Engineer: The target is an ASCH domain-containing protein from the Parcubacteria group: MPNKAYTLRFSKVNRDSWNAIRLGAKKIETRAATVRYREIRAGDTLAFVCGRTRFKKRARRVRIFPTVASLLRTYRVTDINPYLSSAKELRAKYDSFSKYREKIRRHGLIAIELKE

The starting antibody Fv, numbered sequentially along each chain, is: VH: EVQLQQSGPELVQPGASVKISCKTSGYSSSYLYIHWVKQSHGKSLEWIGGIFFGNGRTSYKQSFKDKATLTVDKSSSTAYMELNSLTSEDSAVYYCATRTGNYWGQGTLVTVSA VL: DILLTQSPAILSVSPGERVSFSCRASQSVGDNLHWFQQRINGSPRLLIEYATDLASGIPSRFSGSGSGTDFTLTINSVESEDIADYYCQQDRNNPSTFGSGTKLEIK

Structure prediction before any mutation:
């Protein structure tokens, strides 16, 4: 099975998270685990795009979690987002995205461990 | 590439404080997470804590919460660790490092002499 | 805190020999276990990340294996430049912790 490539887009307001991935402070990318993201597998190439700039990482490991609570039994908040320090802050960040609480409830979360 | 340059050795008396600097190179340094590590003579490495340049948030090993204070100055791309109330048990080499472990400072020797 | 126990404390081998370093965790760290080399008067240098992944610029004679609680660093043919202390580190749980180290001596 050949490795595939996926594009992960970041809005301008999330450029800090995009830069934190680029420089290794953010080691885990998470998304609501909708159908297209569930296809990502270990070894796949991920293009991280913000505006006109991009960089690539590879997926080291991919896990799906039914809830934020289950995600945080495996990963520390700071591994997911170095700007945040608590589960409360992480939930608030997810809630700031349109309908994301409902998306997470319905689909769970995909967590993607990153490497070069 | 990232380079971490630490301040020079310190010889101090018990009860004093010391502030060690760790200058990072590059204008992307504001997205670095810096760890601080202690190595006593003949002993293993001990994680003290870490700090994210992006917002100055810190995490500490519990035993260092009252001993060490971590700060950053984004304008100079420099991280700092202050050690207070020094005793002979604080004599060690102190390192700064990036979170990934790819880059380490050269170490700062702190000697607390009676 | 997760205790990392490294054994033995000292390995003494001849150039060209295969050597293995053991690191055992007091509880599972999955694969969040990293290996460092520290030469005399030097800073730690990352060798292996995530138990098995060779760090950039590290010679292929180094390899890592294991998961959970039992981990091994291997040098398949020791060279004189490998004289150093070797440490394992877990970063699965706060606080991050290091093993006690193994000193490699070359006869």
């Amino acid at each position: 099975m050949p490795n595939k490539a996926y594009t992960l887009r970041f809005s301008k307001v999330n450029r800090d998270s995009w830069n934190a991935i680029r420089l290794g402070a953010k080691k885990i990318e998470t998304r609501a685990a909708t159908v297209r993201y569930r296809e990502i597998r270990a070894g796949d190439t991920l293009a991280f795009v913000c505006g006109r700039t991009r960089f690539k990482k590879r997926a080291r490991r991919v896990r799906i979690f039914p809830t934020v609570a289950s995600l945080l039994r495996t990963y520390r908040v700071t591994d997911i987002n170095p700007y945040l320090s608590s589960a409360k802050e992480l939930r608030a960040k997810y809630d700031s995205f349109s309908k994301y609480r409902e998306k997470i409830r319905r689909h769970g979360l995909i967590a993607i461990e990153l490497k070069e | 590439e990232v380079q971490l340059q630490q301040s020079g050795p310190e010889l101090v008396q018990p009860g004093a404080s010391v502030k060690i600097s760790c200058k990072t190179s590059g204008y992307s340094s504001s997205y670095l997470y810096i760890h601080w590590v202690k190595q006593s003579h003949g002993k293993s490495l001990e994680w003290i804590g870490g700090i994210f340049f992006g917002n100055g948030r810190t995490s500490y090993k519990q035993s260092f919460k009252d001993k060490a204070t971590l700060t950053v100055d984004k304008s100079s791309s420099t991280a700092y660790m202050e050690l207070n109330s020094l005793t002979s048990e604080d004599s060690a080499v102190y390192y700064c490092a990036t979170r990934t472990g790819n880059y380490w400072g050269q170490g700062t020797l702190v000697t607390v002499s009676a | 805190d997760i205790l990392l126990t490294q054994s033995p404390a000292i390995l003494s081998v001849s150039p060209g020999e295969r050597v293995s370093f053991s690191c055992r965790a007091s509880q599972s760290v999955g694969d969040n276990l990293h290996w460092f080399q520290q030469r005399i008067n030097g800073s730690p240098r990352l060798l292996i990340e995530y138990a098995t992944d060779l760090a950039s610029g590290i010679p292929s004679r180094f390899s890592g294996s294991g998961s959970g609680t039992d981990f091994t660093l291997t040098i398949n043919s020791v060279e004189s430049e490998d004289i150093a202390d070797y440490y394992c580190q877990q970063d699965r749980n706060n606080p991050s912790t290091f093993g006690s180290g193994t000193k490699l001596e070359i006869k």

Analyst: All the structures and outcomes here are computed predictions, and none has been checked by experiment.

Engineer: Would predicted binding suffer with heavy-chain Tyr31→Asn?

Analyst: Yes, it is predicted to suffer. In the starting design, this CDR-H1 tyrosine hydrogen-bonds to target Asp16 and rests against Asp16, Asn19 and Leu23. The variant cannot be placed reliably, but asparagine is probably too small to cover that helical patch.

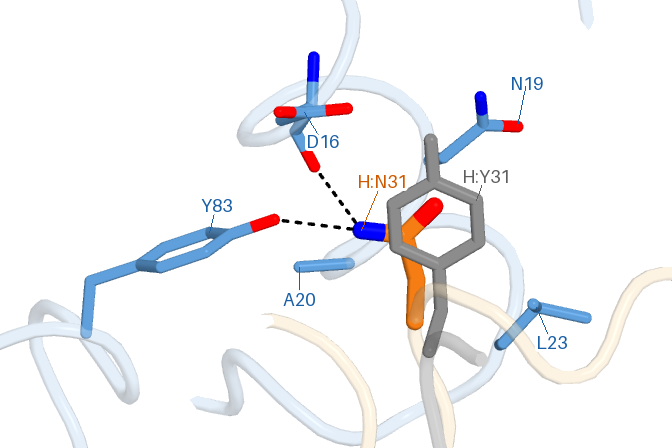
Heavy-chain Tyr31→Asn, with the old side chain gray, the new one orange, and target Asp16, Asn19 and Leu23 blue. Dashes in these pictures mark polar contacts in a single prediction; the description keeps to bonds found in a majority of the models.

Engineer: How does light-chain Arg92→Tyr compare in predicted affinity with the template, our best design so far?

Analyst: It is predicted to fall far short. This CDR-L3 arginine only grazes target Arg73, Thr74 and Arg76, and the variant's placement is uncertain, so the contacts do not explain so large a loss.

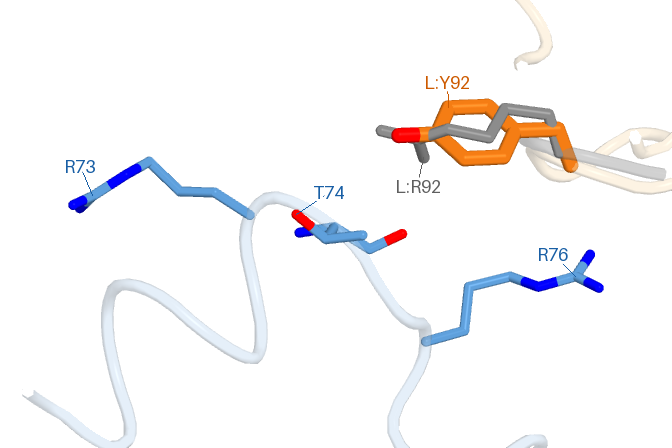
Light-chain Arg92→Tyr, overlaid on the template's pose near target Arg73, Thr74 and Arg76.

Engineer: Does the light-chain Asp53→His variant hold the target more tightly in the model?

Analyst: Seemingly not; its predicted grip loosens. The CDR-L2 aspartate lies just within reach of target Arg60 and Lys115. Where histidine would sit is unclear, but removing a negative charge beside these basic residues may be the cost.

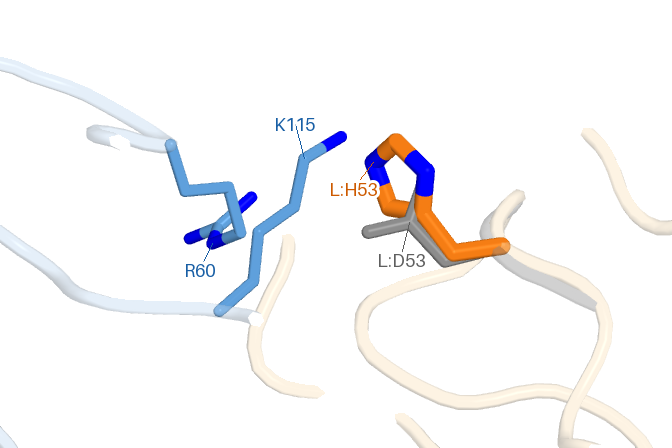
Light-chain Asp53→His, overlaid on the template's pose near target Arg60 and Lys115.

Engineer: Is heavy-chain Tyr31→Phe, together with heavy-chain Arg99→Tyr, expected to enhance or reduce affinity?

Analyst: It is expected to reduce it. Phenylalanine lacks the hydroxyl for bonding to target Asp16. The CDR-H3 arginine, although close to the like-charged target Arg76, forms a salt bridge with target Asp79 and hydrogen-bonds to Thr78 and the Ala25 backbone. The variant has no dependable structure, and neither change can be blamed alone.

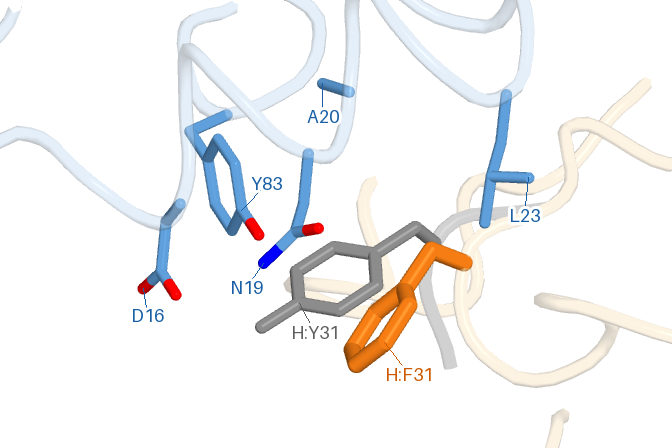
Heavy-chain Tyr31→Phe, overlaid on the template's pose near target Asp16, Asn19 and Leu23.

Engineer: Would light-chain Tyr50→Gly hurt modelled binding?

Analyst: Yes, modelled binding suffers badly. This CDR-L2 tyrosine hydrogen-bonds to target Lys27 and leans on Arg60. The new arrangement is unresolved, but glycine has no side chain to do either job.

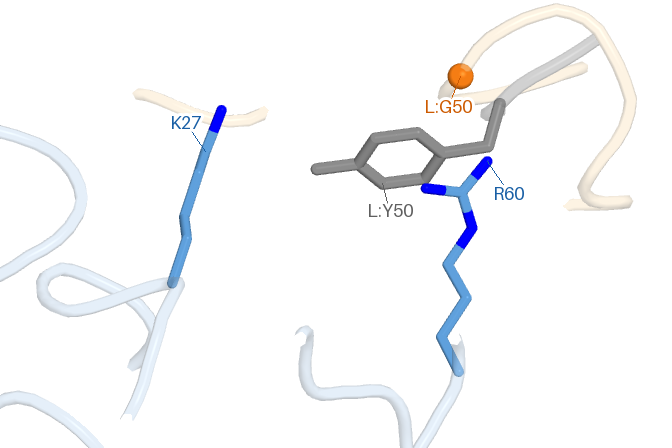
Light-chain Tyr50→Gly beside target Lys27 and Arg60.

Engineer: How does the computed affinity of light-chain Gly30→Glu compare with the template's?

Analyst: It is predicted to outperform the template by a wide margin. Glycine makes no lasting contact from this CDR-L1 position, whereas glutamate forms salt bridges with target Arg61 and Arg63. It appears to extend the charge pairing of neighboring light-chain Asp31 with target Arg60 and Arg61 along the same strand. This variant becomes the template.

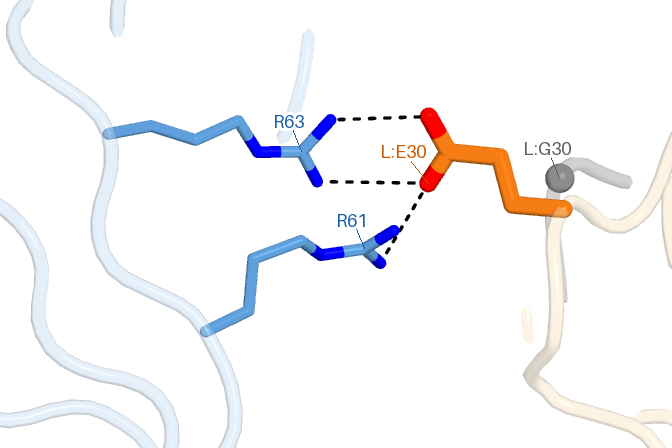
Light-chain Gly30→Glu beside target Arg61 and Arg63.

Engineer: On this new template, does light-chain Arg92→Tyr tighten the predicted hold?

Analyst: Seemingly not; the predicted hold again loosens sharply. Here the arginine hydrogen-bonds to the backbone of target Thr74. The tyrosine cannot be located with confidence. Losing that bond may contribute, though the change was also costly when the bond was absent.

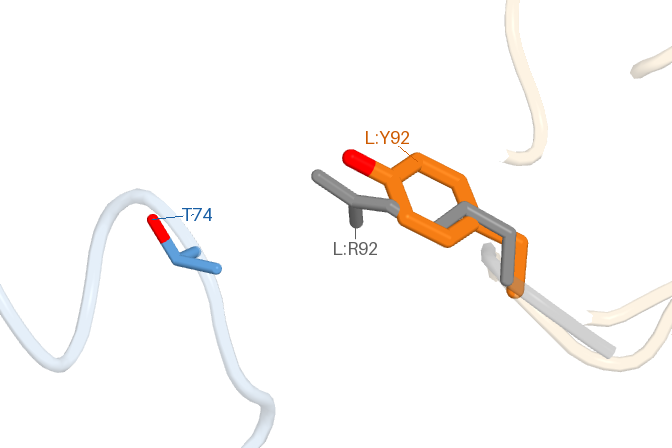
Light-chain Arg92→Tyr, overlaid on the template's pose near target Thr74.

Engineer: Is light-chain Asp91→Phe expected to raise or lower affinity?

Analyst: It is expected to lower it greatly. This CDR-L3 aspartate forms salt bridges with target Lys27 and Arg76, and its backbone hydrogen-bonds to that arginine. No trustworthy pose emerges for the variant, but a bulky, uncharged ring probably fits poorly between these positive groups.

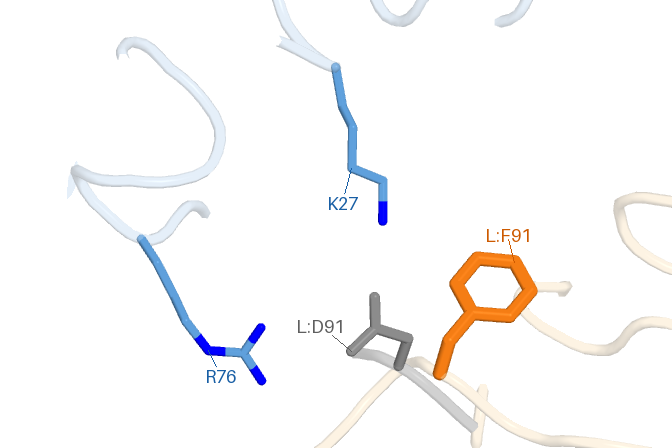
Light-chain Asp91→Phe beside target Lys27 and Arg76.

Engineer: If heavy-chain Phe52→Lys were made, would predicted binding suffer?

Analyst: Yes, a severe loss is predicted. The CDR-H2 phenylalanine nestles against target Ala25, Pro82 and Tyr83. Lysine's position is uncertain, but it would likely bring an unpaired charge onto a largely nonpolar surface.

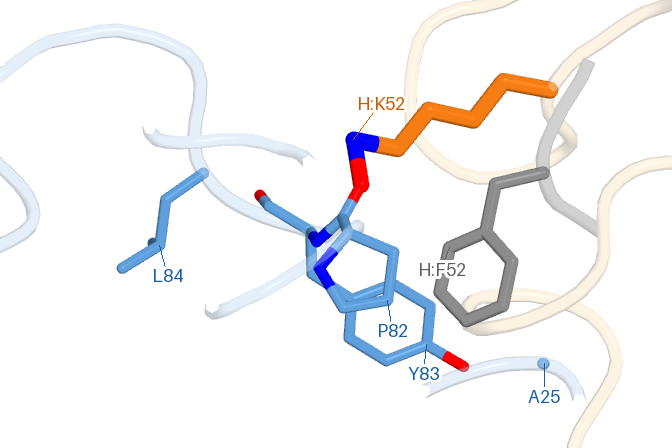
Heavy-chain Phe52→Lys beside target Ala25, Pro82 and Tyr83.

Engineer: Where does light-chain Asp53→Thr stand against the template in modelled affinity?

Analyst: It is predicted to fall short. Aspartate brushes target Arg60 and Lys115, while threonine keeps no steady contact, although heavy-chain Tyr33 now meets target Ala25. As with histidine, the missing negative charge is a plausible cause.

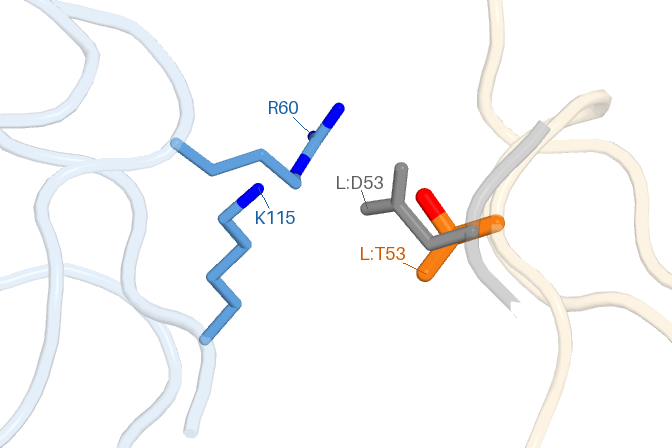
Light-chain Asp53→Thr beside target Arg60 and Lys115.

Engineer: Does the heavy-chain Tyr27→Phe variant grip more tightly in the model?

Analyst: Seemingly not; its computed grip weakens. Both rings lie against target Leu23 from CDR-H1, so the contacts do not show why removing the hydroxyl matters.

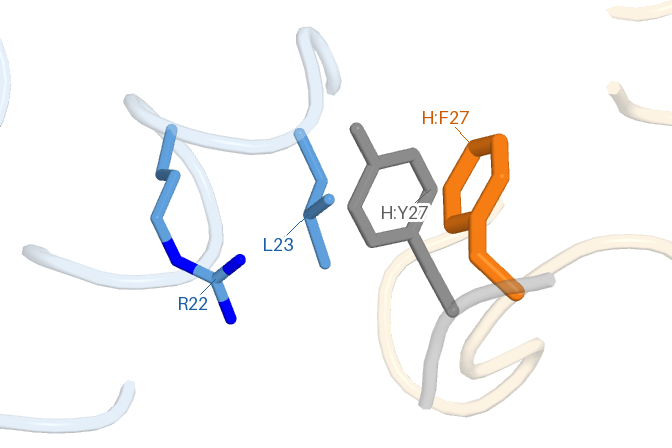
Heavy-chain Tyr27→Phe beside target Arg22 and Leu23.

Engineer: Is light-chain Ser96→Glu expected to be affinity-enhancing or affinity-reducing?

Analyst: It is expected to be enhancing. The CDR-L3 serine has no stable target partner, while the longer, acidic glutamate forms a salt bridge with target Arg76. Light-chain Asp91 gives up its own bridge to that arginine. Meanwhile, heavy-chain Tyr33 and Arg99 settle against target Pro82 and Thr78 respectively, and light-chain Arg92 gains a hydrogen bond to the target's Arg73 backbone. The benefit may come from this whole adjustment, and the change joins the template.

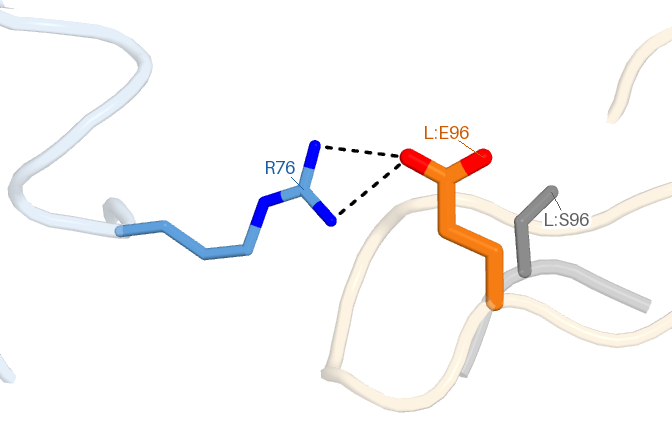
Light-chain Ser96→Glu beside target Arg76.

Engineer: Would computed binding suffer with heavy-chain Ser28→Thr?

Analyst: Yes, computed binding drops steeply. Either CDR-H1 residue only skims target Leu23. Elsewhere, light-chain Asp53 loses the salt bridge it makes with target Lys115 in the current template, but nothing in the local contacts explains such a cost for an added methyl group.

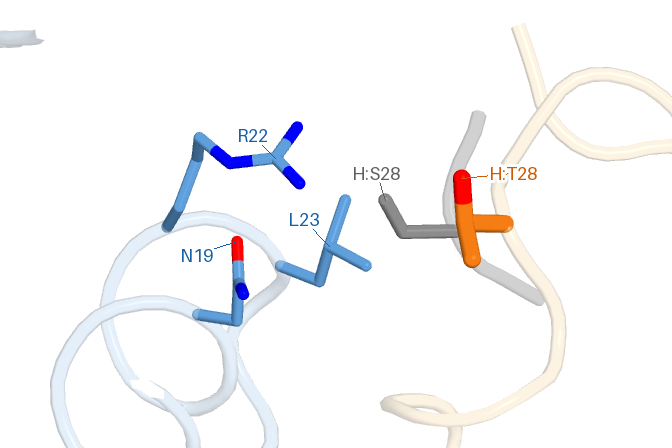
Heavy-chain Ser28→Thr beside target Asn19, Arg22 and Leu23.

Engineer: How does heavy-chain Tyr33→Pro with light-chain Asn94→Arg compare with the template in predicted affinity?

Analyst: It is predicted to fall far below it. The tyrosine sits against target Pro82, and the asparagine hydrogen-bonds to target Arg76. The variant has no reliable pose. Proline could distort CDR-H1, and the new arginine could repel the target's, but their effects cannot be separated.

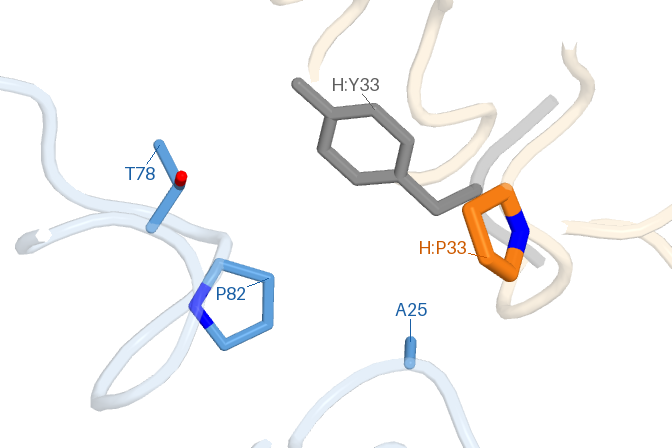
Heavy-chain Tyr33→Pro beside target Ala25, Thr78 and Pro82.

Engineer: Does heavy-chain Gly54→Val give a tighter modelled hold?

Analyst: Seemingly not; the modelled hold is much looser. Glycine makes only glancing contact with target Tyr83, and valine's placement is unsettled. CDR-H2 may need glycine's backbone freedom here, or lack room for a branched side chain.

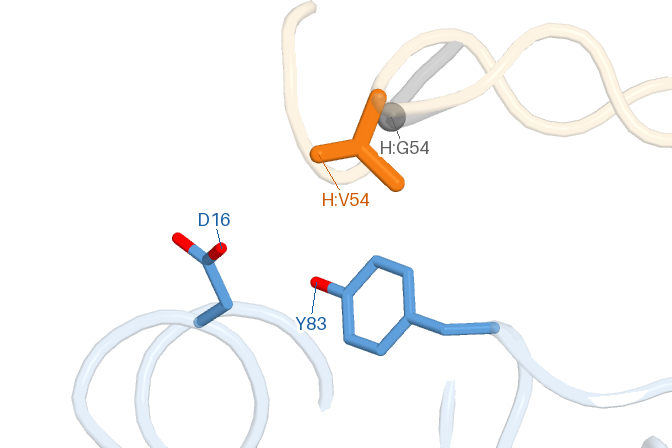
Heavy-chain Gly54→Val beside target Asp16 and Tyr83.

Engineer: Is light-chain Asn93→Glu expected to enhance affinity or reduce it?

Analyst: It is expected to do neither, so the template stays. Both CDR-L3 residues sit at the fringe of target Arg76. A nearby negative charge apparently adds little here without forming a salt bridge.

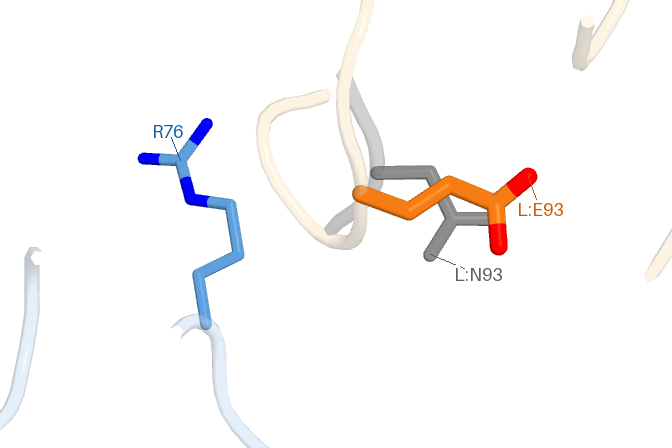
Light-chain Asn93→Glu beside target Arg76.

Engineer: If heavy-chain Tyr27→Val and Arg57→Asn were made together, would predicted binding suffer?

Analyst: No, it is actually predicted to improve, and both changes are kept. Valine fits against target Leu23, which the tyrosine only grazes in this template. In CDR-H2, arginine contacts and hydrogen-bonds to target Ser85 and forms a salt bridge with Glu89. Asparagine instead hydrogen-bonds to the backbone of target Pro82 and Leu84 and lies against Tyr83. A short amide may suit that loop better, but neither change can be credited alone.

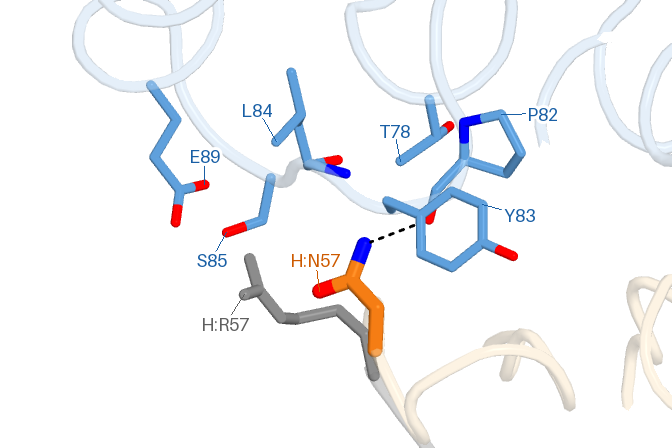
Heavy-chain Arg57→Asn beside target Pro82, Tyr83, Leu84, Ser85 and Glu89.

Engineer: Which design is best overall?

Analyst: The one carrying light-chain Gly30→Glu and Ser96→Glu with heavy-chain Tyr27→Val and Arg57→Asn. It is predicted to bind far better than the starting design, with a confidently modelled interface. Its sequence is: VH: EVQLQQSGPELVQPGASVKISCKTSGVSSSYLYIHWVKQSHGKSLEWIGGIFFGNGNTSYKQSFKDKATLTVDKSSSTAYMELNSLTSEDSAVYYCATRTGNYWGQGTLVTVSA VL: DILLTQSPAILSVSPGERVSFSCRASQSVEDNLHWFQQRINGSPRLLIEYATDLASGIPSRFSGSGSGTDFTLTINSVESEDIADYYCQQDRNNPETFGSGTKLEIK

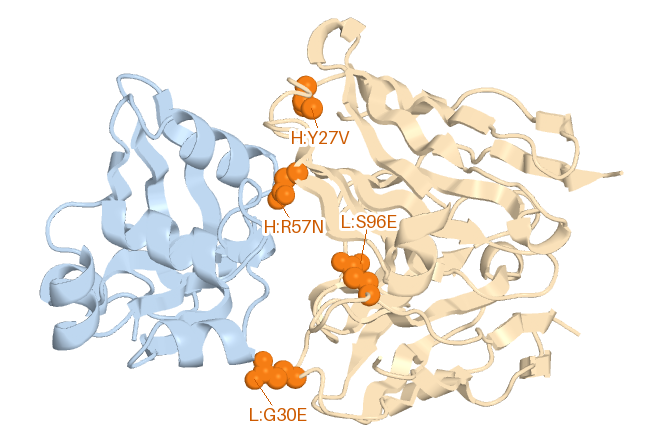
The whole final complex, with the target pale blue, the binder pale orange, and side chains that differ from the start as orange spheres.

Engineer: What does this target want from a binder?

Analyst: On the light chain, the predictions favor acidic side chains that reach the target's basic ones. Light-chain Glu30 and Asp31 meet the target's Arg60, Arg61 and Arg63 cluster, while light-chain Asp53, Asp91 and Glu96 pair with target Lys115, Lys27 and Arg76 respectively. Light-chain Tyr50, Arg92 and Asn94 add hydrogen bonds.

On the heavy chain, they favor aromatic rings: Tyr31 on the target helix bearing Asp16 and Leu23, and Phe52 against target Ala25, Pro82 and Tyr83. Heavy-chain Val27 and Tyr33 supply nonpolar contact, Asn57 bonds to the target's backbone, and Arg99 pairs with target Asp79, though these positions were only changed in combinations.

The predictions argue against shrinking the aromatics at heavy-chain 31 and light-chain 50, putting charge on the nonpolar patch, or removing acids that face basic residues. They also discourage treating lightly contacting positions as free to vary, since the changes at heavy-chain Ser28, heavy-chain Gly54 and light-chain Arg92 all carry large predicted costs.